Student: The site features a phenylalanine on a loop, beside a strand and a helix. The target is a LytTR family transcriptional regulator from an Acidobacteriota bacterium, possibly just one domain: MRRVLEEVRSAAAPPKYLKRLAVKNASHTFILQTDEIDWIGAAGNYVELHVGRETHLIRERLSHLEQKLDPEKFARVHRSTIVRVERIKTLHPLFNGDYLIVLHTGAKLNASRIYQEKLLSLLTE

The starting minibinder is: HMSEDELYEAFELKFFKEYLKANGKEVGDVDLGDYDIKNFARFMKYKAEHPDEVEERFREFLAQ

How do they meet?

Tutor: Every structure and outcome here is a prediction, with no binding experiment behind it. Binder helices 1 and 3 meet target F95, a binder loop hydrogen-bonds to the strand at L91, and helix 2 spans that strand and the target helix bearing L120, L123 and T124. Residues we number up to 64 are the binder's; higher ones are the target's.

Student: F40 rests against L91 and P93. Could F40->M boost binding?

Tutor: Yes, a large gain is predicted, making this the working design. M40 keeps only P93, while E4 and E12 loosen their contacts. That hardly explains the gain, though a slimmer, flexible side chain may fit more easily.

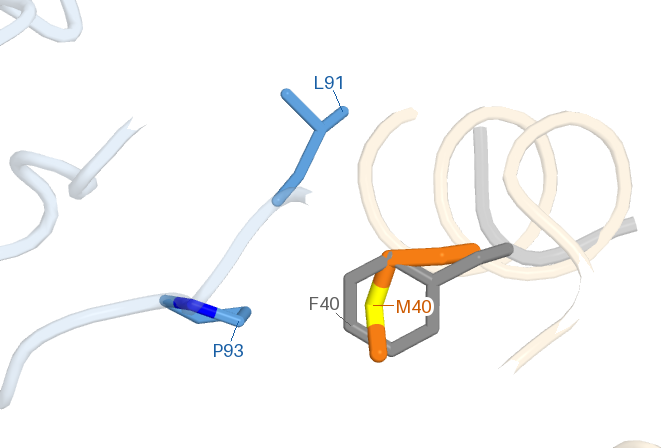
F40->M beside L91 and P93, with the old side chain gray, the new one orange and target residues blue. Only one of the repeated predictions is pictured each time, with dashes for its possible hydrogen bonds; the text follows the consensus of the predictions, so the two can differ.

Student: What is the impact of Y19->W/D34->N/I37->L? Only I37 has steady partners: I88, L91 and L123.

Tutor: Predicted binding is about the same, so the working design stays. L37 keeps those partners and adds T90, suggesting leucine can do isoleucine's job. W19 and N34 form no lasting contacts.

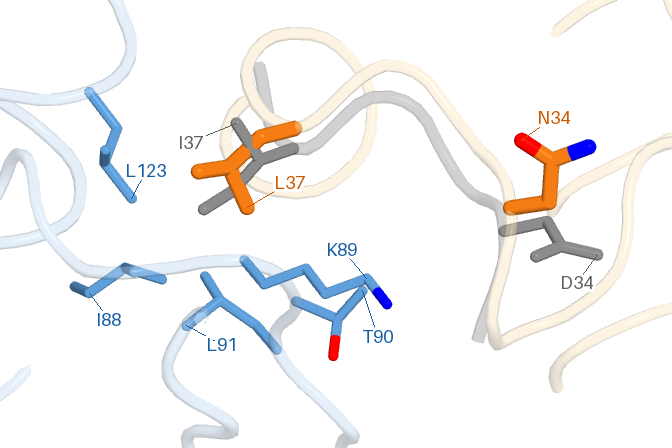
I37->L and D34->N with target I88, T90, L91 and L123.

Student: E12 grazes P93, G33 grazes T90 and H92, and M40 lies against P93. Is E12->V/G33->H/M40->W a help, a hindrance or neither?

Tutor: A major hindrance in the predictions, which no longer place the binder reliably. Tryptophan may be too bulky at 40, but any of the changes could contribute.

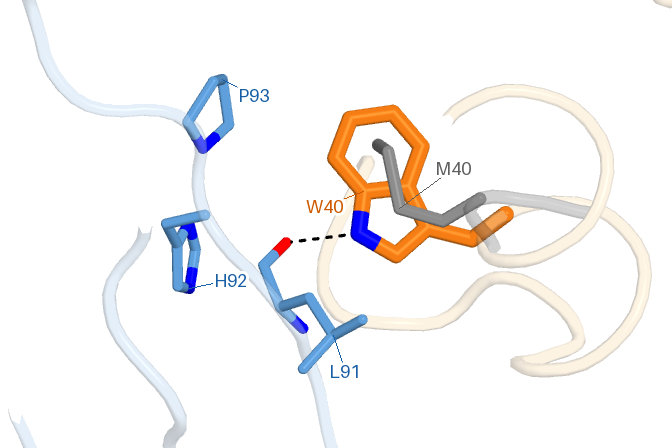
M40->W with target L91, H92 and P93.

Student: L32 and G33 skim the strand, while K45 meets L120 and T124. Is L32->Y/G33->P/K45->R better, worse or a tie?

Tutor: A computed tie, so it is set aside. R45 keeps L120, forms a salt bridge with E117 and hydrogen-bonds to T124; Y32 and P33 find no steady partner. Extra polar bonds may merely repay the cost of shedding water.

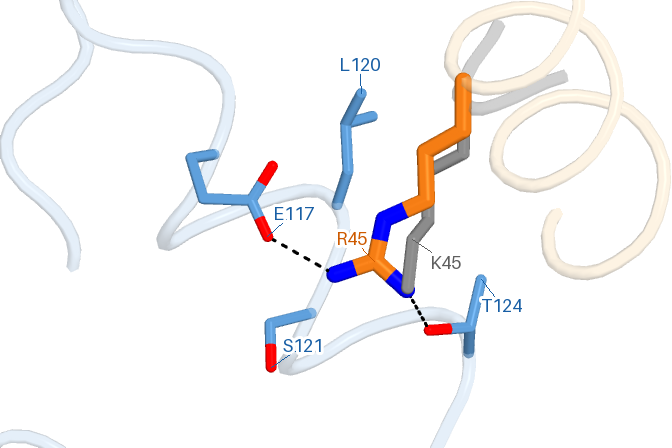
K45->R with target E117, L120 and T124.

Student: Y8 covers L94 and F95, E12 brushes P93, and A41 faces L123. How would affinity compare with Y8->Q/E12->K/A41->Y?

Tutor: Expected affinity is far lower, with no dependable bound arrangement. Losing the ring at 8 or crowding position 41 could each explain it.

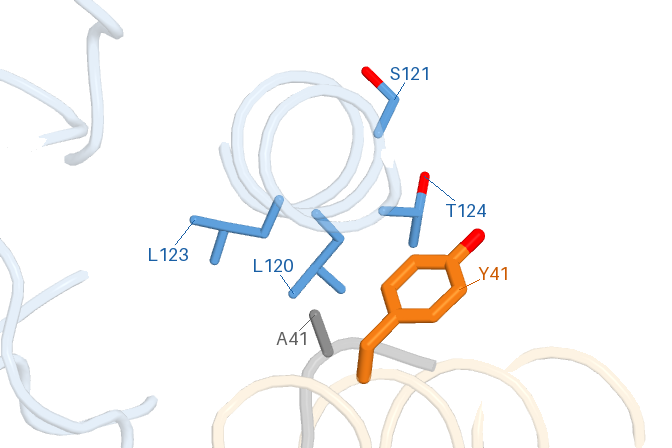
A41->Y with target L120, L123 and T124.

Student: G28 sits in the binder's loop without a steady target contact. Does G28->K weaken binding?

Tutor: No, modelled binding looks unaffected, probably because lysine finds no partner either. Glycine stays.

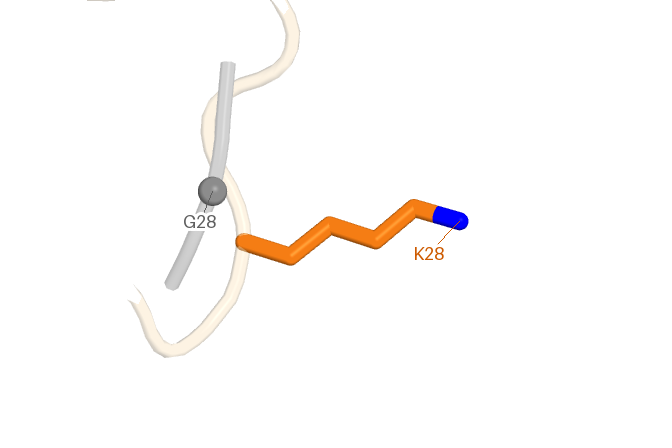
G28->K, with no target residue near enough to draw.

Student: A10 has no regular partner, L32 brushes H92, and R42 leans on T124. Could A10->L/L32->S/R42->K boost binding?

Tutor: No, it is predicted to stay level, and the working design stands. K42 still meets T124, plausibly because lysine resembles arginine. L10 and S32 hold nothing, and added packing elsewhere on T90 and P93 brings no clear benefit.

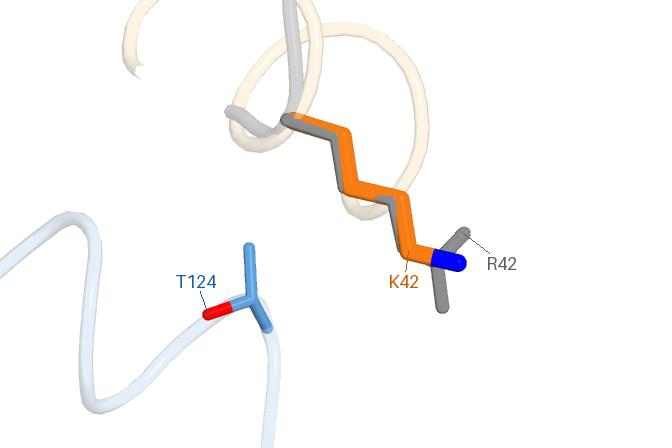
R42->K beside target T124.

Student: D5 only just reaches F95. What does D5->Q do to binding strength?

Tutor: Computed strength is essentially unchanged, so this step is not kept. Q5 hydrogen-bonds to the F95 backbone and E4 settles against that residue, apparently too little to matter here.

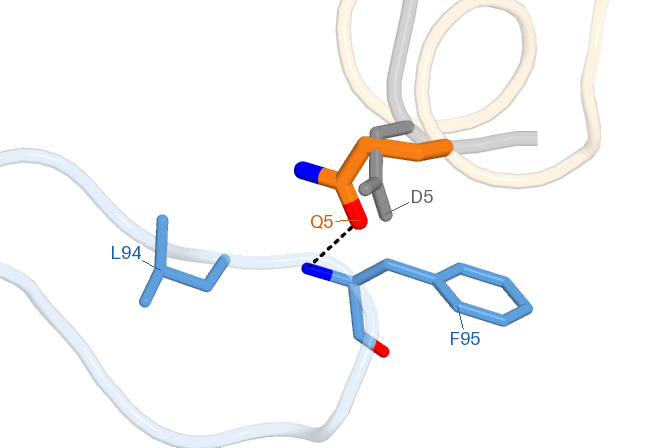
D5->Q with target L94 and F95.

Student: K47 lightly touches P93. What is your verdict on K47->M?

Tutor: Neither help nor hindrance, by prediction, so lysine remains. M47, Y8 and E12 all close onto P93, showing that more contact need not mean a better design.

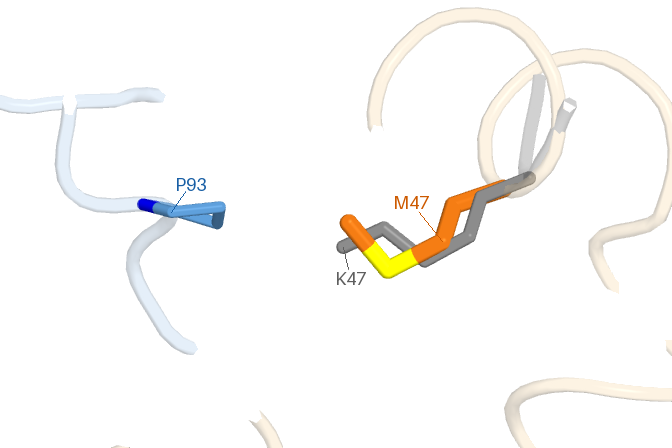
K47->M beside target P93.

Student: D5 grazes F95, D34 lacks a partner, and R42 meets T124. Is D5->Q/D34->N/R42->K better, worse or a tie?

Tutor: Better in the predictions, and it becomes the working design. Q5 bonds to the F95 backbone and packs against L94, N34 stays free, and K42 keeps T124. E4, Y8 and E12 gain packing, while I37 loses I88 and M40 loses P93. Helix 1 may sit more snugly, but each change has appeared in a tie, so none earns sole credit.

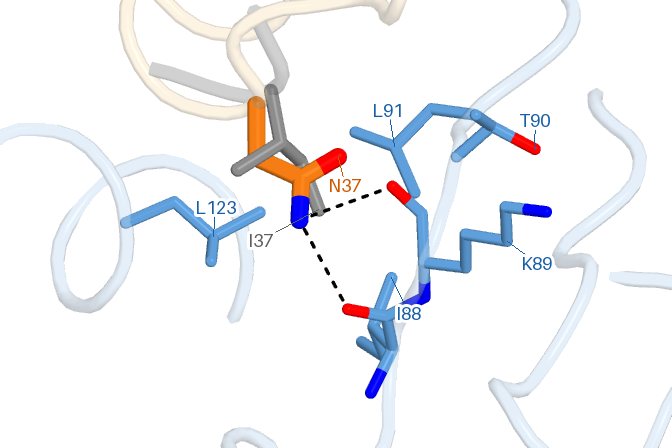
I37->N with target I88, T90, L91 and L123.

Student: That step comes after another, though, made while the working design still carries only F40->M. There, E4 grazes F95, G33 skims T90 and H92, and I37 nestles against I88, L91 and L123. How does E4->N/G33->I/I37->N compare with that design?

Tutor: Predicted affinity is far lower, with no convincing placement. Polar asparagine probably suits that greasy patch poorly, although the other changes may contribute. It is dropped, so D5->Q/D34->N/R42->K is built on F40->M alone, and those are the changes we carry forward.

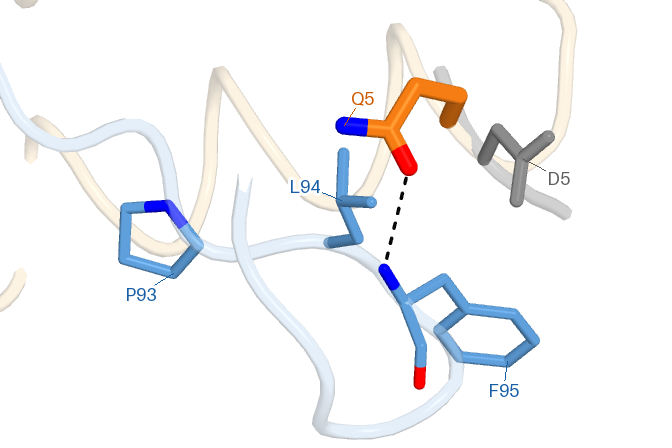
D5->Q with target P93, L94 and F95.

Student: I37 now lies against T90, L91 and L123. Does I37->K weaken binding?

Tutor: Yes, sharply, according to the predictions. K37 hydrogen-bonds to the backbones of V85, E86 and I88 and touches I88 and L123, but Y35 loses its bond to L91 and K38 leaves T124. The new bonds seemingly cannot compensate for putting a charge on a hydrophobic patch.

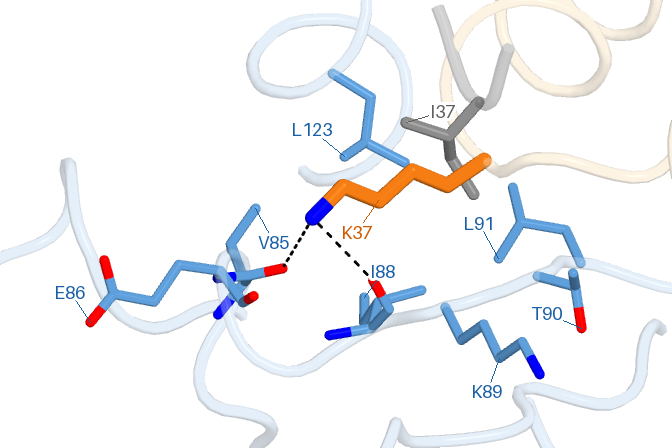
I37->K with target V85, E86, I88, L91 and L123.

Student: E12 meets P93, K45 meets L120, and I37 holds its usual patch. Could E12->Q/I37->H/K45->R boost binding?

Tutor: No, a large loss is expected. Q12 keeps P93 and R45 repeats its bonds to E117 and T124, but H37 retains only L123. Histidine is the likeliest cause, though it is not isolated.

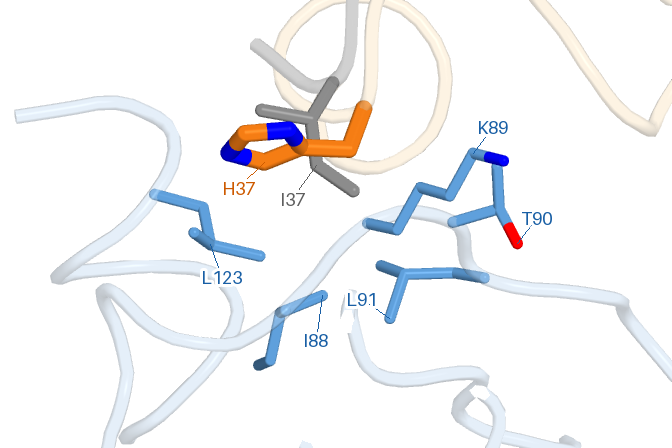
I37->H with target T90, L91 and L123.

Student: Y8 spans P93, L94 and F95, K38 meets T124, and M40 brushes L91. What is the impact of Y8->F/K38->L/M40->R?

Tutor: Computed binding strength falls steeply, leaving no trustworthy complex. Arginine's charge near L91 is a plausible cause, but losing the tyrosine hydroxyl or the lysine could also matter.

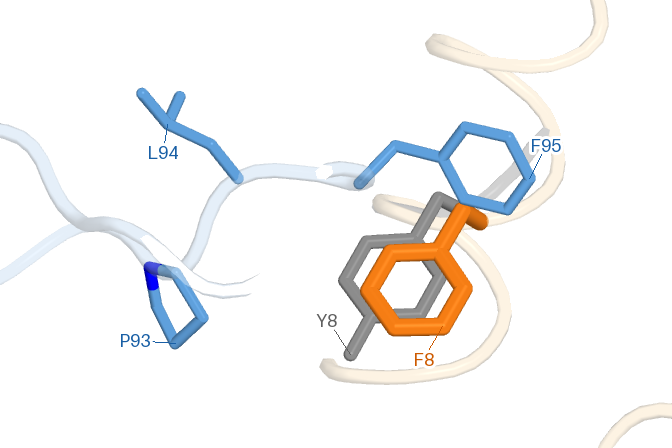
Y8->F laid onto the working design's pose, with target P93, L94 and F95.

Student: K38 and K42 both touch T124, and A41 touches L123. Does K38->R/A41->P/K42->R help or hinder?

Tutor: It is predicted to hinder greatly, and no reliable placement emerges. The arginines are conservative changes, so suspicion falls on proline, which lacks the backbone hydrogen a helix needs.

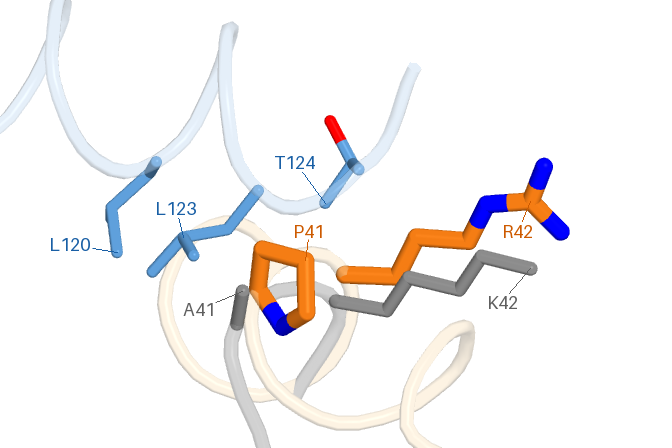
A41->P and K42->R laid onto the working design's pose, with target L120, L123 and T124.

Student: E4 rests on F95, D29 has no steady contact, and K45 rests on L120. How would you tag E4->M/D29->G/K45->I?

Tutor: Better, as modelled, and all these changes join the working design. M4 and I45 keep the same partners, and G29 has none. Nonpolar side chains probably suit F95 and L120 better than charged ones, though the contributions cannot be separated.

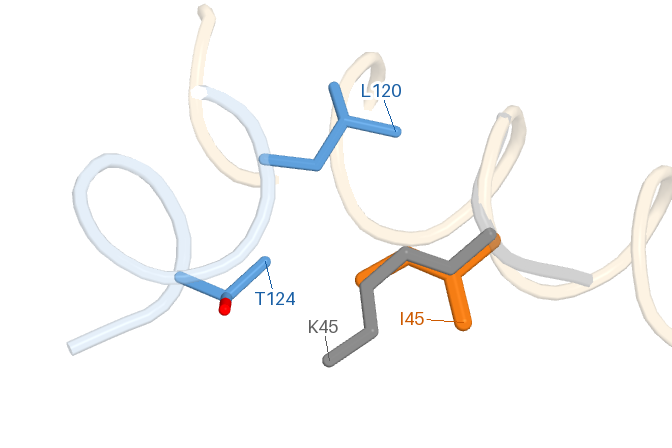
K45->I with target L120 and T124.

Student: Y35 lies on T90 and hydrogen-bonds to the L91 backbone, while K38 and K42 meet T124. How would affinity compare with Y35->V/K38->R/K42->Q?

Tutor: Expected affinity is lower. R38 and Q42 keep T124, and R38 adds backbone bonds to T124 and E125, but V35 lets go of the strand. Valine is short and has no hydroxyl, which may outweigh those additions.

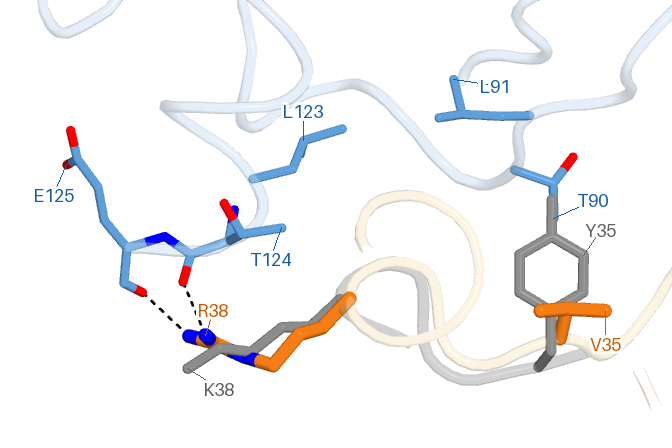
K38->R and Y35->V with target T90, L91, T124 and E125.

Student: E12 sits against P93. Does E12->I weaken binding?

Tutor: No, it strengthens predicted binding and is kept. I12 still meets P93, and K47 now joins it. Proline's nonpolar ring likely prefers a hydrocarbon neighbor to a carboxylate.

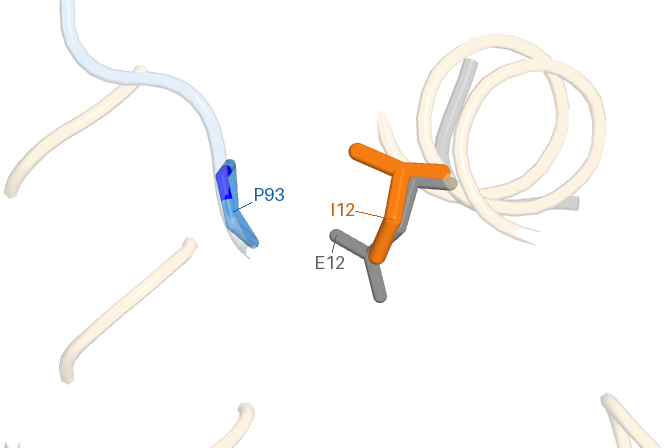
E12->I beside target P93.

Student: A41 lies against L123. Could A41->N boost binding?

Tutor: No, modelled binding drops heavily, with no credible bound arrangement. Alanine probably occupies a tight, nonpolar gap, which also fits the losses in variants carrying tyrosine or proline there.

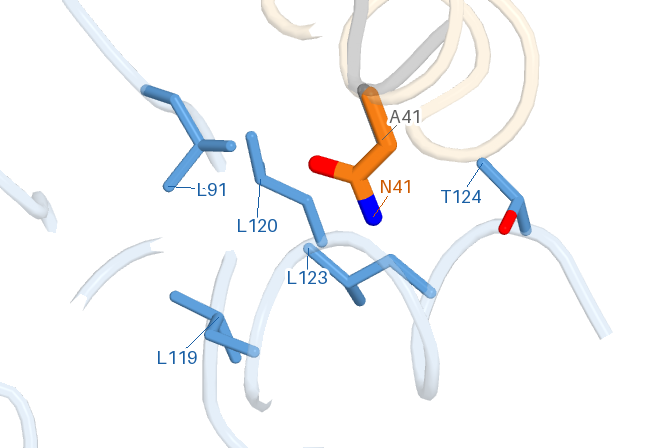
A41->N laid onto the working design's pose, with target L120, L123 and T124.

Student: Which design is best overall?

Tutor: The one carrying E4->M/D5->Q/E12->I/D29->G/D34->N/M40 in place of F40, plus R42->K/K45->I. It is predicted to bind far better than the start, with a confidently modelled interface: HMSMQELYEAFILKFFKEYLKANGKEVGGVDLGNYDIKNMAKFMIYKAEHPDEVEERFREFLAQ

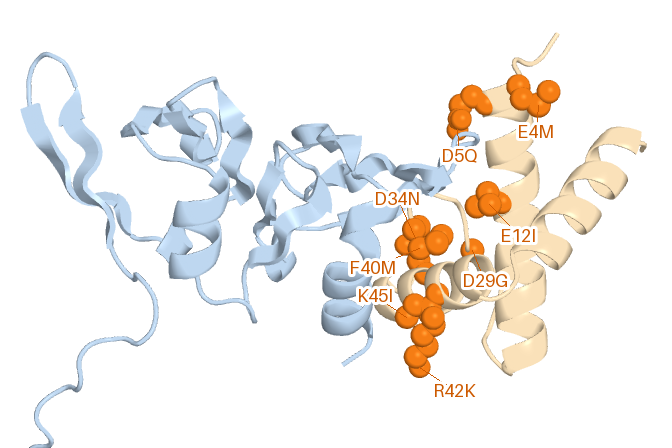
The final complex, with the target pale blue, the binder pale orange and changed side chains as orange spheres.

Student: What does this target want from a binder?

Tutor: The predictions favor a largely nonpolar face. M4, Y8, I12 and F58 cover the target's P93 to F95 stretch, while Q5 and Y35 supply hydrogen bonds to its backbone. Against L91, L120 and L123, they favor isoleucine or leucine at 37, flexible methionine at 40, small alanine at 41 and, less certainly, isoleucine at 45. M44, never varied, bridges L91, P93, Y99 and L120, and lysines at 38 and 42 serve beside T124. They disfavor polar or charged residues at 37, anything tried in place of A41, and probably bulky rings or charge at 40 and the loss of Y35.